Biochemist: The target is a ParE-like toxin domain protein from a type II toxin-antitoxin system of Campylobacterales.

Target sequence: MIFKEEFHPKIKSDLKQIDKGVVEKIKILHLNNILQDPCRYEPLKGSLSNLYSYHFRENKVEYRIAYEVKEETVIFYYMIGKRENLYKNIETRI

Starting nanobody, numbered sequentially along the chain: QVQLQESGGGLVQAGGSLRLSCAASGRTFSDLLMGWFRQAPGKEREFVAAITSGGRFTYDADSVKGRFAISRDNAKNTVYLQMNSLKPEDTAVYYCAAGYTSFFPDDESYYVYWGQGTQVTVSS

Backbone model:
Amino acid sequence: MIFKEEFHPKIKSDLKQIDKGVVEKIKILHLNNILQDPCRYEPLKGSLSNLYSYHFRENKVEYRIAYEVKEETVIFYYMIGKRENLYKNIETRI
Amino acid sequence: QVQLQESGGGLVQAGGSLRLSCAASGRTFSDLLMGWFRQAPGKEREFVAAITSGGRFTYDADSVKGRFAISRDNAKNTVYLQMNSLKPEDTAVYYCAAGYTSFFPDDESYYVYWGQGTQVTVSS
């Protein structure tokens, strides 16, 4: 099963807040983990329950990648950032 | 193998509008990020706009935001760039390009296929 990946435009600014070494690991490792089984990870709560949250830790920092899976064929990425920032900002991007 | 062919360039007065088209050949158009870049004489090639394979997200350079709109018609294997409120500084060769990821949509190194370009000249 092959998924198309589409990234919210504000992810550019999200990545600027993240160390370049961690950004590279997001690209080559963490996005690939999502692609292999995108529905495996934890749904967000409440009105955001159609979104998933992929969790990882790099350099003792907790990160989240928030995304949605549509029609078994497309993954829409909405946010990449530190755990504490996820719930503050994501609703403006949906 | 994907081949890209731009069309719709030409001479236009400042304040005018122009629509560029980019026709793609190949079976994978609907899987591709599509973008437009431009290069003015003596300058490095710069990002203009991009659109995701499903069309959900678009990306614009600050210099064209609000004036240019990218769109696509996957049934026709075609991407468009609607250029409004044109300025002399928009004069450039415009290139259609395609890649596989919108992770860095303004980084030309992530675009694998390129068209030959179409000239846009904006007179004052």
């Amino acid at each position: 099963m092959i998924f198309k990946e589409e990234f919210h435009p504000k992810i550019k600014s999200d990545l600027k807040q993240i160390d370049k070494g961690v950004v590279e690991k997001i690209k080559i490792l963490h996005l690939n983990n999502i692609l292999q089984d995108p529905c495996r990870y934890e749904p967000l709560k409440g009105s955001l329950s159609n979104l998933y949250s992929y969790h990882f830790r790099e350099n003792k920092v907790e990160y989240r990648i928030a995304y949605e899976v549509k029609e078994e064929t497309v993954i829409f990425y909405y946010m990449i950032g530190k755990r504490e920032n996820l719930y503050k900002n994501i609703e403006t991007r949906i | 193998q994907v081949q890209l062919q731009e069309s719709g360039g030409g001479l236009v007065q400042a304040g005018g509008s122009l629509r560029l088209s980019c026709a793609a050949s190949g079976r994978t158009f609907s899987d591709l990020l599509m973008g437009w870049f431009r290069q003015a004489p003596g300058k490095e090639r710069e990002f203009v706009a991009a659109i995701t394979s499903g069309g959900r997200f678009t990306y614009d350079a600050d210099s064209v935001k609000g004036r240019f709109a990218i769109s696509r018609d996957n049934a026709k294997n075609t991407v468009y760039l609607q250029m409004n409120s044109l300025k002399p500084e928009d004069t450039a060769v415009y290139y259609c390009a395609a890649g596989y990821t919108s992770f860095f949509p303004d980084d030309e190194s992530y675009y694998v296929y390129w068209g030959q370009g179409t000239q846009v000249t904006v007179s004052s």

Structural biologist: All structures and effects on binding here are a prediction model's estimates, not measurements.

Biochemist: The first nanobody mutant has threonine in place of Tyr59 (CDR2) and asparagine in place of Phe104 (CDR3). Does it retain, exceed or fall short of the starting design's predicted binding?

Structural biologist: It falls far short, with no reliable bound structure. Tyr59 hydrogen-bonds to the backbone of target Phe7 and rests against Pro9, a reach threonine probably lacks. Phe104 only grazes target Leu15 and Val23. The start remains the working design.

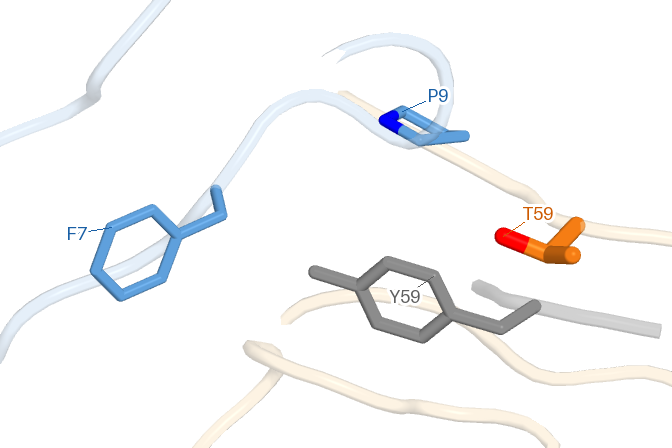
Threonine in place of Tyr59 near target Phe7 and Pro9, with the old side chain gray, the new orange and the target blue. In every panel, a dashed line is a polar contact in that particular model; the discussion ignores those that don't recur across predictions.

Biochemist: What follows from asparagine in place of Phe57 (CDR2) and isoleucine in place of Phe104?

Structural biologist: Predicted binding becomes much weaker, and no clear pose emerges. Phe57 lies against target Glu6 through Pro9 and Phe76, a broad surface that a small amide would presumably cover poorly.

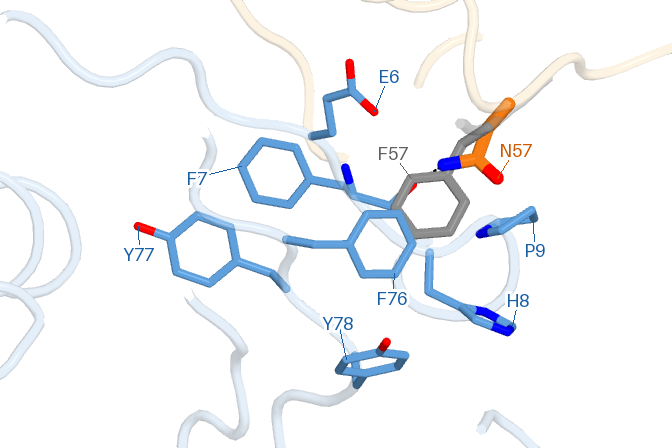
Asparagine in place of Phe57, near target Glu6 through Pro9 and Phe76.

Biochemist: Are proline in place of Gly54 (CDR2) and glycine in place of Phe57 likely to hurt?

Structural biologist: Yes, badly, and the model cannot place the nanobody with confidence. Gly54's backbone hydrogen-bonds to target Glu6. Proline constrains that backbone and has no amide hydrogen, while glycine removes the ring at 57.

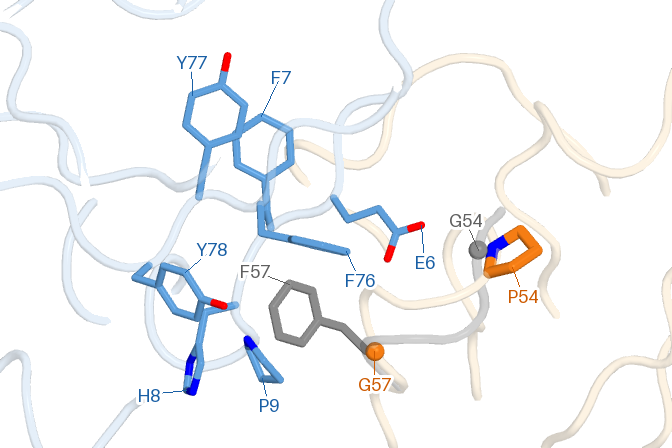
Proline in place of Gly54 and glycine in place of Phe57, laid onto the earlier pose near target Glu6 and Phe76.

Biochemist: How does phenylalanine in place of Ser53 (CDR2), with tyrosine in place of Phe103 (CDR3), compare?

Structural biologist: It falls far short in predicted binding, without a dependable pose. Ser53 hardly reaches target Lys4 and Glu6. Phe103 nestles among target Phe7, Leu15, Lys27 and Leu31, a largely oily site that may reject a hydroxyl, though either edit could be responsible.

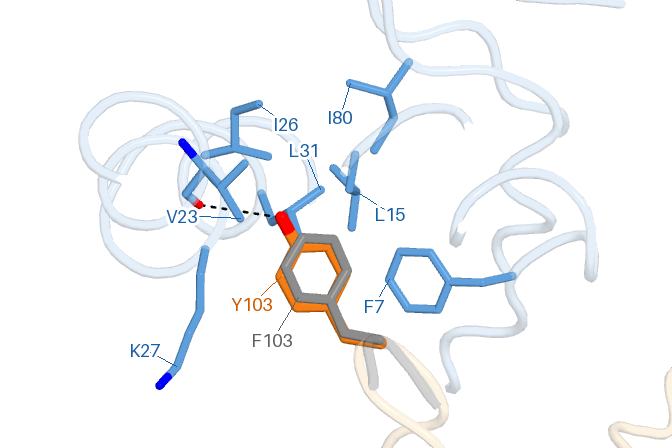
Tyrosine in place of Phe103, among target Phe7, Leu15, Lys27 and Leu31.

Biochemist: What do serine in place of Phe57 and threonine in place of Ser102 (CDR3) do?

Structural biologist: Expected binding weakens greatly, and the placement is uncertain. Threonine keeps a hydroxyl that might preserve Ser102's hydrogen bond to the backbone of target Phe7, so the missing ring is the likelier cause.

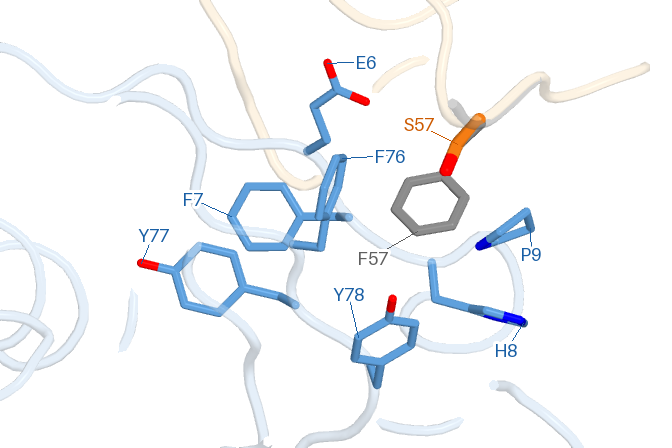
Serine in place of Phe57, laid onto the earlier pose near target Glu6 through Pro9.

Biochemist: Would histidine in place of Thr52 (CDR2) and proline in place of Phe57 hurt?

Structural biologist: Yes, severely in the prediction, which finds no convincing complex. Thr52 touches and hydrogen-bonds to target Glu6. Histidine may crowd that spot, and proline cannot spread across the target as phenylalanine does.

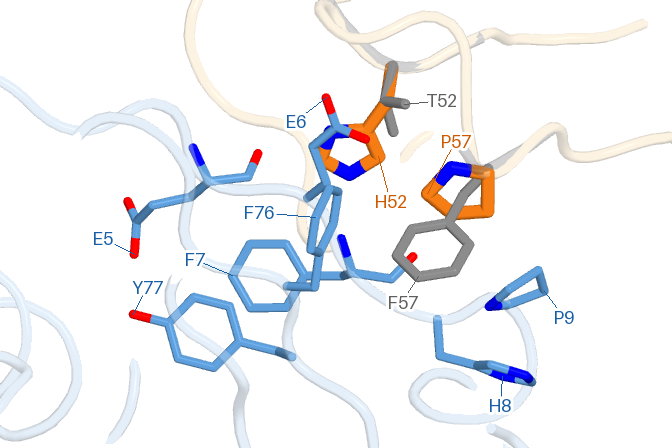
Histidine in place of Thr52 and proline in place of Phe57, laid onto the earlier pose near target Glu6 and Phe7.

Biochemist: Does leucine in place of Arg56 (CDR2), with phenylalanine in place of Tyr110 (CDR3), match the working design?

Structural biologist: It falls far short in predicted binding, with no trustworthy pose. Arg56 leans on target Phe76 and hydrogen-bonds to Tyr78, while Tyr110 hydrogen-bonds to target Lys27. Neither new side chain can form such bonds.

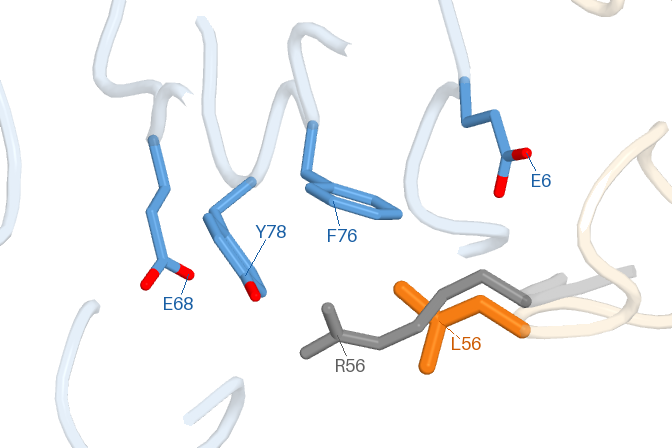
Leucine in place of Arg56, near target Glu68, Phe76 and Tyr78.

Biochemist: What is the consequence of arginine in place of Phe104 and valine in place of Tyr110?

Structural biologist: Predicted binding becomes weaker, and the pose is unresolved. Valine cannot hydrogen-bond to target Lys27, and arginine brings charge near the oily target Leu15 and Val23, plausibly a poor match.

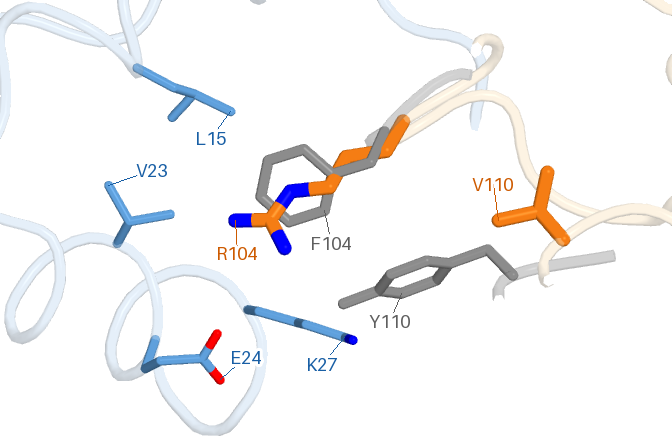
Arginine in place of Phe104 and valine in place of Tyr110, near target Leu15, Val23 and Lys27.

Biochemist: Are serine in place of Gly54 and glutamate in place of Asp106 (CDR3) likely to hurt?

Structural biologist: No, they are predicted to help greatly, and this becomes the working design. Ser54 keeps the backbone bond to target Glu6, adds a side-chain hydrogen bond to it and touches Phe76. The longer Glu106 keeps the salt bridge to target Lys12 and also lies along it. Nanobody Thr101 engages target Glu5 and Phe7, while nanobody Ser30, Ser102 and Tyr110 lose hydrogen bonds. Either edit may contribute to the gain.

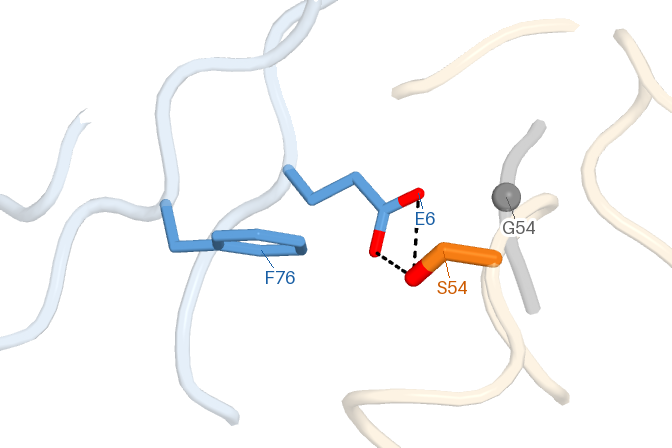
Serine in place of Gly54, beside target Glu6 and Phe76.

Biochemist: Where does methionine in place of Phe57, with valine in place of Phe104, stand?

Structural biologist: Far below the working design in predicted binding, without a settled pose. In the working design Phe57 also reaches target Tyr78, and Phe104 rests on target Lys12. Both replacements are hydrophobic, so shape probably matters too.

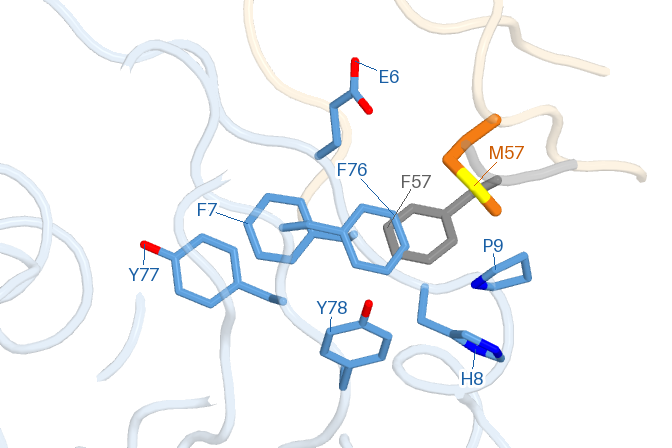
Methionine in place of Phe57, near target Pro9, Phe76 and Tyr78.

Biochemist: What happens with aspartate in place of Arg56 and arginine in place of Phe57?

Structural biologist: Modelled binding becomes much weaker, with no credible placement. Arg56 now forms a salt bridge with target Glu68, which aspartate would be expected to repel, and the ring at 57 is gone.

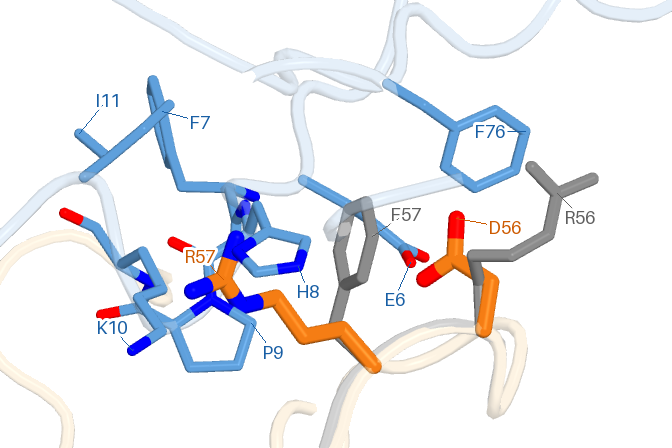
Aspartate in place of Arg56 and arginine in place of Phe57, laid onto the earlier pose near target Glu6 and Phe76.

Biochemist: Would glutamate in place of Phe103 and leucine in place of Phe104 do harm?

Structural biologist: Yes, a great deal, the model predicts. Glu103 leaves the hydrophobic site and only brushes target Lys27, presumably because burying a charge is costly. Leu104 finds no stable contact, and nanobody Thr101 disengages.

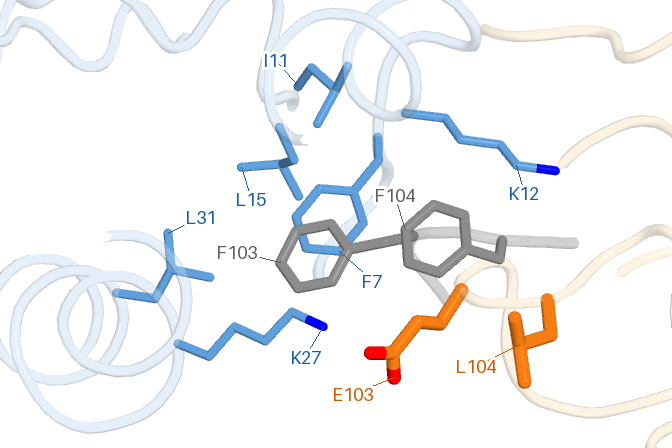
Glutamate in place of Phe103 and leucine in place of Phe104, near target Phe7, Lys12, Leu15 and Lys27.

Biochemist: Does valine in place of Ser54, with lysine in place of Arg56, retain, exceed or fall short?

Structural biologist: It roughly retains predicted binding, and the working design stays. Val54 keeps the backbone bond and packs against target Glu6 and Phe76. Lys56 still touches Phe76 but loses target Glu68 and Tyr78. Nanobody Thr101 lets go, while Ser30, Ser53 and Ser102 gain hydrogen bonds involving backbone, which may compensate.

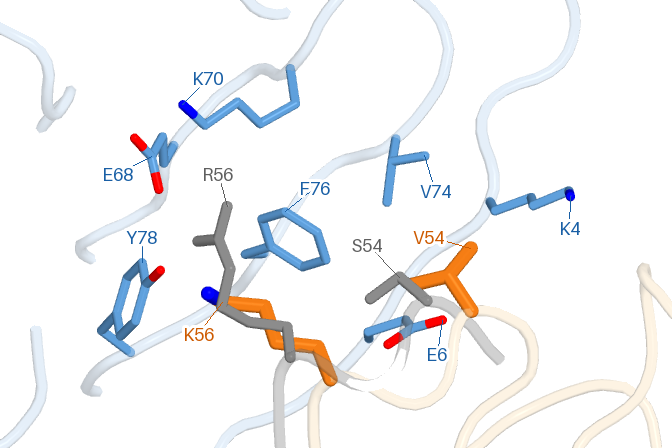
Valine in place of Ser54 and lysine in place of Arg56, near target Glu6, Glu68, Phe76 and Tyr78.

Biochemist: What results from glycine in place of Ser54 and leucine in place of Phe104?

Structural biologist: Predicted binding becomes much weaker. Gly54 scarcely meets target Glu6, Leu104 only skims target Leu15, and nanobody Arg56 loses its salt bridge, despite some new CDR3 contacts. A small side chain at 54 may steady CDR2, though leucine could share the blame.

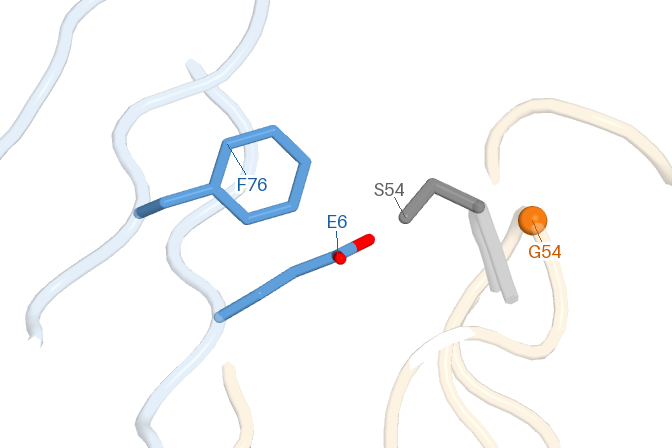
Glycine in place of Ser54, beside target Glu6 and Phe76.

Biochemist: Are glycine in place of Thr52 and tryptophan in place of Ser53 likely to hurt?

Structural biologist: No, they should help, by the prediction, and this is the new working design. Gly52 gives up threonine's hold on target Glu6. But where Ser53 just hydrogen-bonded to Glu6, Trp53 covers target Lys4, Glu6 and Val74, bonds to Glu5's backbone, and bonds to Glu6 through its own backbone. Nanobody Phe57 and Ser102 gain hydrogen bonds and Phe103 reaches target Ile26, while Thr101 withdraws. Glycine may make room for the ring, but neither edit appears alone.

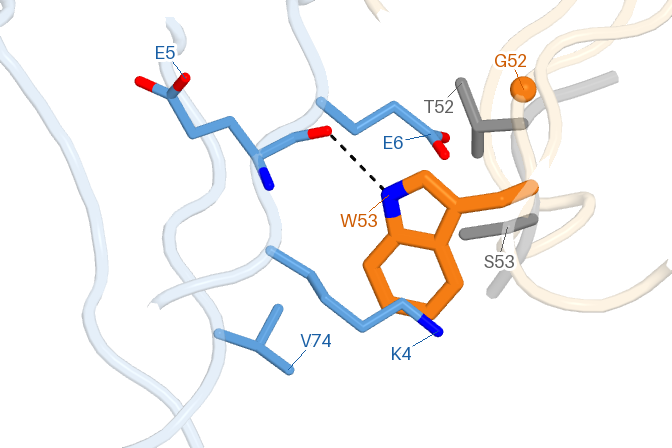
Glycine in place of Thr52 and tryptophan in place of Ser53, near target Lys4, Glu5, Glu6 and Val74.

Biochemist: How does tyrosine in place of Phe57, with isoleucine in place of Phe103, measure up?

Structural biologist: It falls short in predicted binding. Tyr57 keeps its packing on target Glu6 through Pro9 but loses Phe76, Tyr78 and the backbone bond to Glu6. The shorter Ile103 reaches only target Phe7 and Leu15, and nanobody Arg56 loses its salt bridge.

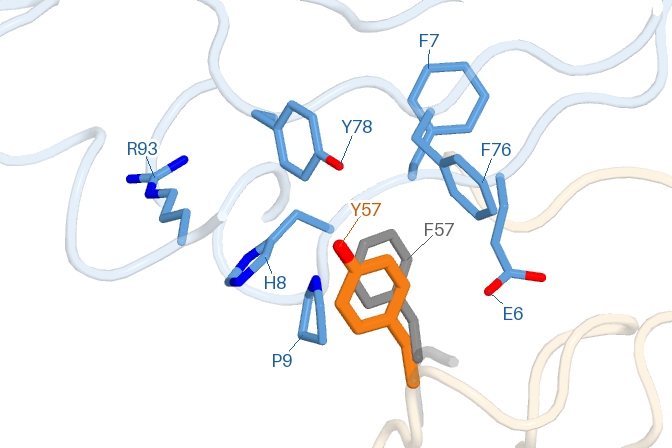
Tyrosine in place of Phe57, near target Pro9, Phe76 and Tyr78.

Biochemist: What effect have glutamine in place of Asp31 (CDR1) and methionine in place of Phe103?

Structural biologist: Little; predicted binding is about unchanged, so the working design stands. Gln31 forfeits a salt bridge with target Lys4, which thus seems dispensable. Met103 keeps phenylalanine's contacts except target Ile26, suggesting that a long, flexible hydrophobic chain can fill this site.

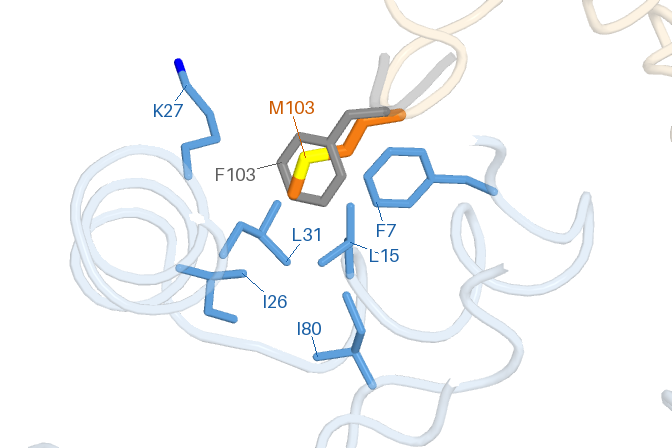
Methionine in place of Phe103, among target Phe7, Leu15, Lys27 and Leu31.

Biochemist: Would tyrosine in place of Phe57 and tryptophan in place of Tyr110 hurt?

Structural biologist: Yes, they likely weaken predicted binding. Trp110 rests on target Lys27 instead of hydrogen-bonding to it. Tyr57 again loses target Phe76 and Tyr78, and nanobody Arg56 its salt bridge. That repetition suggests the extra hydroxyl fits poorly.

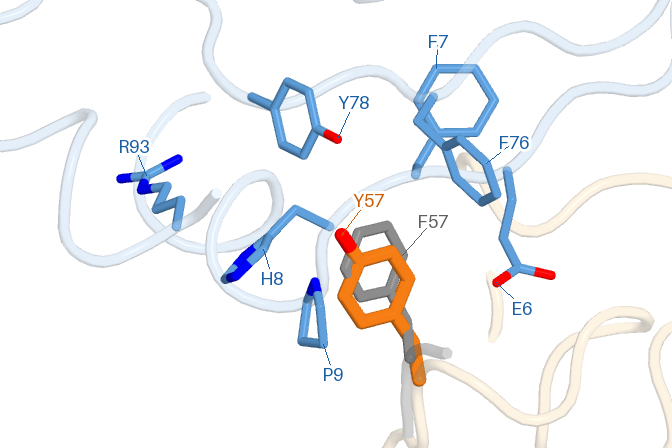
Tyrosine in place of Phe57, near target Glu6, Phe76 and Tyr78.

Biochemist: Does valine in place of Phe57, with isoleucine in place of Thr58 (CDR2), keep pace with the working design?

Structural biologist: It falls far short in predicted binding, with no firm pose. Thr58 makes only glancing contact with target Pro9, so valine's inability to span the ring's footprint is the more plausible cause.

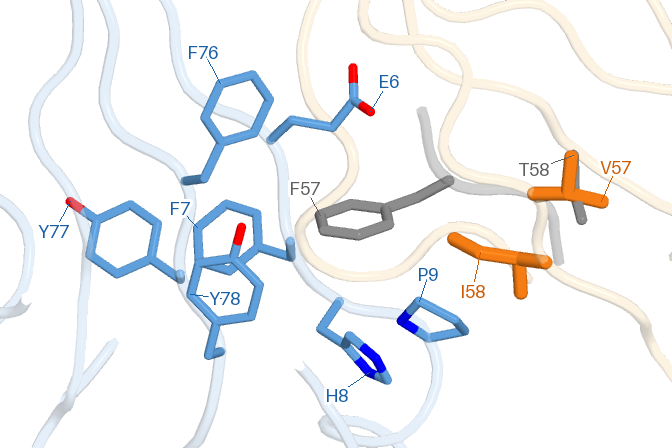
Valine in place of Phe57 and isoleucine in place of Thr58, laid onto the earlier pose near target Pro9 and Phe76.

Biochemist: Which design comes out best?

Structural biologist: The one carrying Gly52, Trp53, Ser54 and Glu106. Its predicted binding far exceeds the start's, with a confidently modelled interface.

Final sequence: QVQLQESGGGLVQAGGSLRLSCAASGRTFSDLLMGWFRQAPGKEREFVAAIGWSGRFTYDADSVKGRFAISRDNAKNTVYLQMNSLKPEDTAVYYCAAGYTSFFPEDESYYVYWGQGTQVTVSS

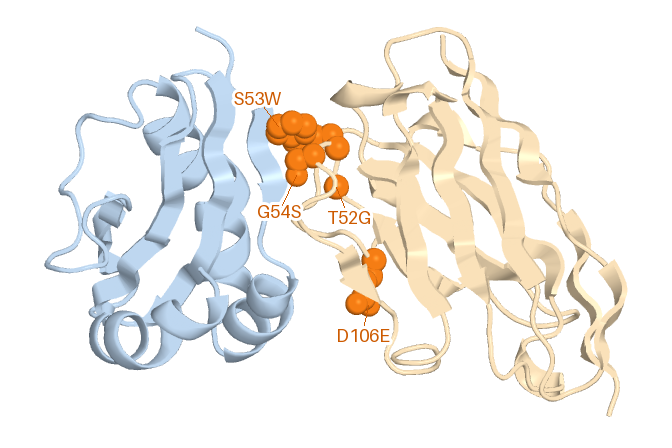
The final complex, target pale blue and nanobody pale orange, with side chains that differ from the start as orange spheres.

Biochemist: What does this target want from a binder?

Structural biologist: The predictions favor a CDR2 that grips the target's strand from Lys4 to Phe7 with hydrogen bonds and aromatic packing. In the nanobody, that means tryptophan at 53 beside glycine at 52, serine or perhaps valine at 54, phenylalanine at 57 and tyrosine at 59. Arginine or lysine at 56 suits target Phe76.

In CDR3, they favor phenylalanine or methionine at 103 for the hydrophobic site around target Phe7, Leu15 and Leu31, and glutamate at 106 facing target Lys12. Ser102 and Tyr110 supply further hydrogen bonds.

Since the edits come in pairs, individual blame is inferred. Still, the predictions argue against charge or a hydroxyl at 103, an acid at 56, and any replacement of Phe57. Every mutant lacking Phe104 also fares worse, which its light contacts do not explain, so it is safest left alone.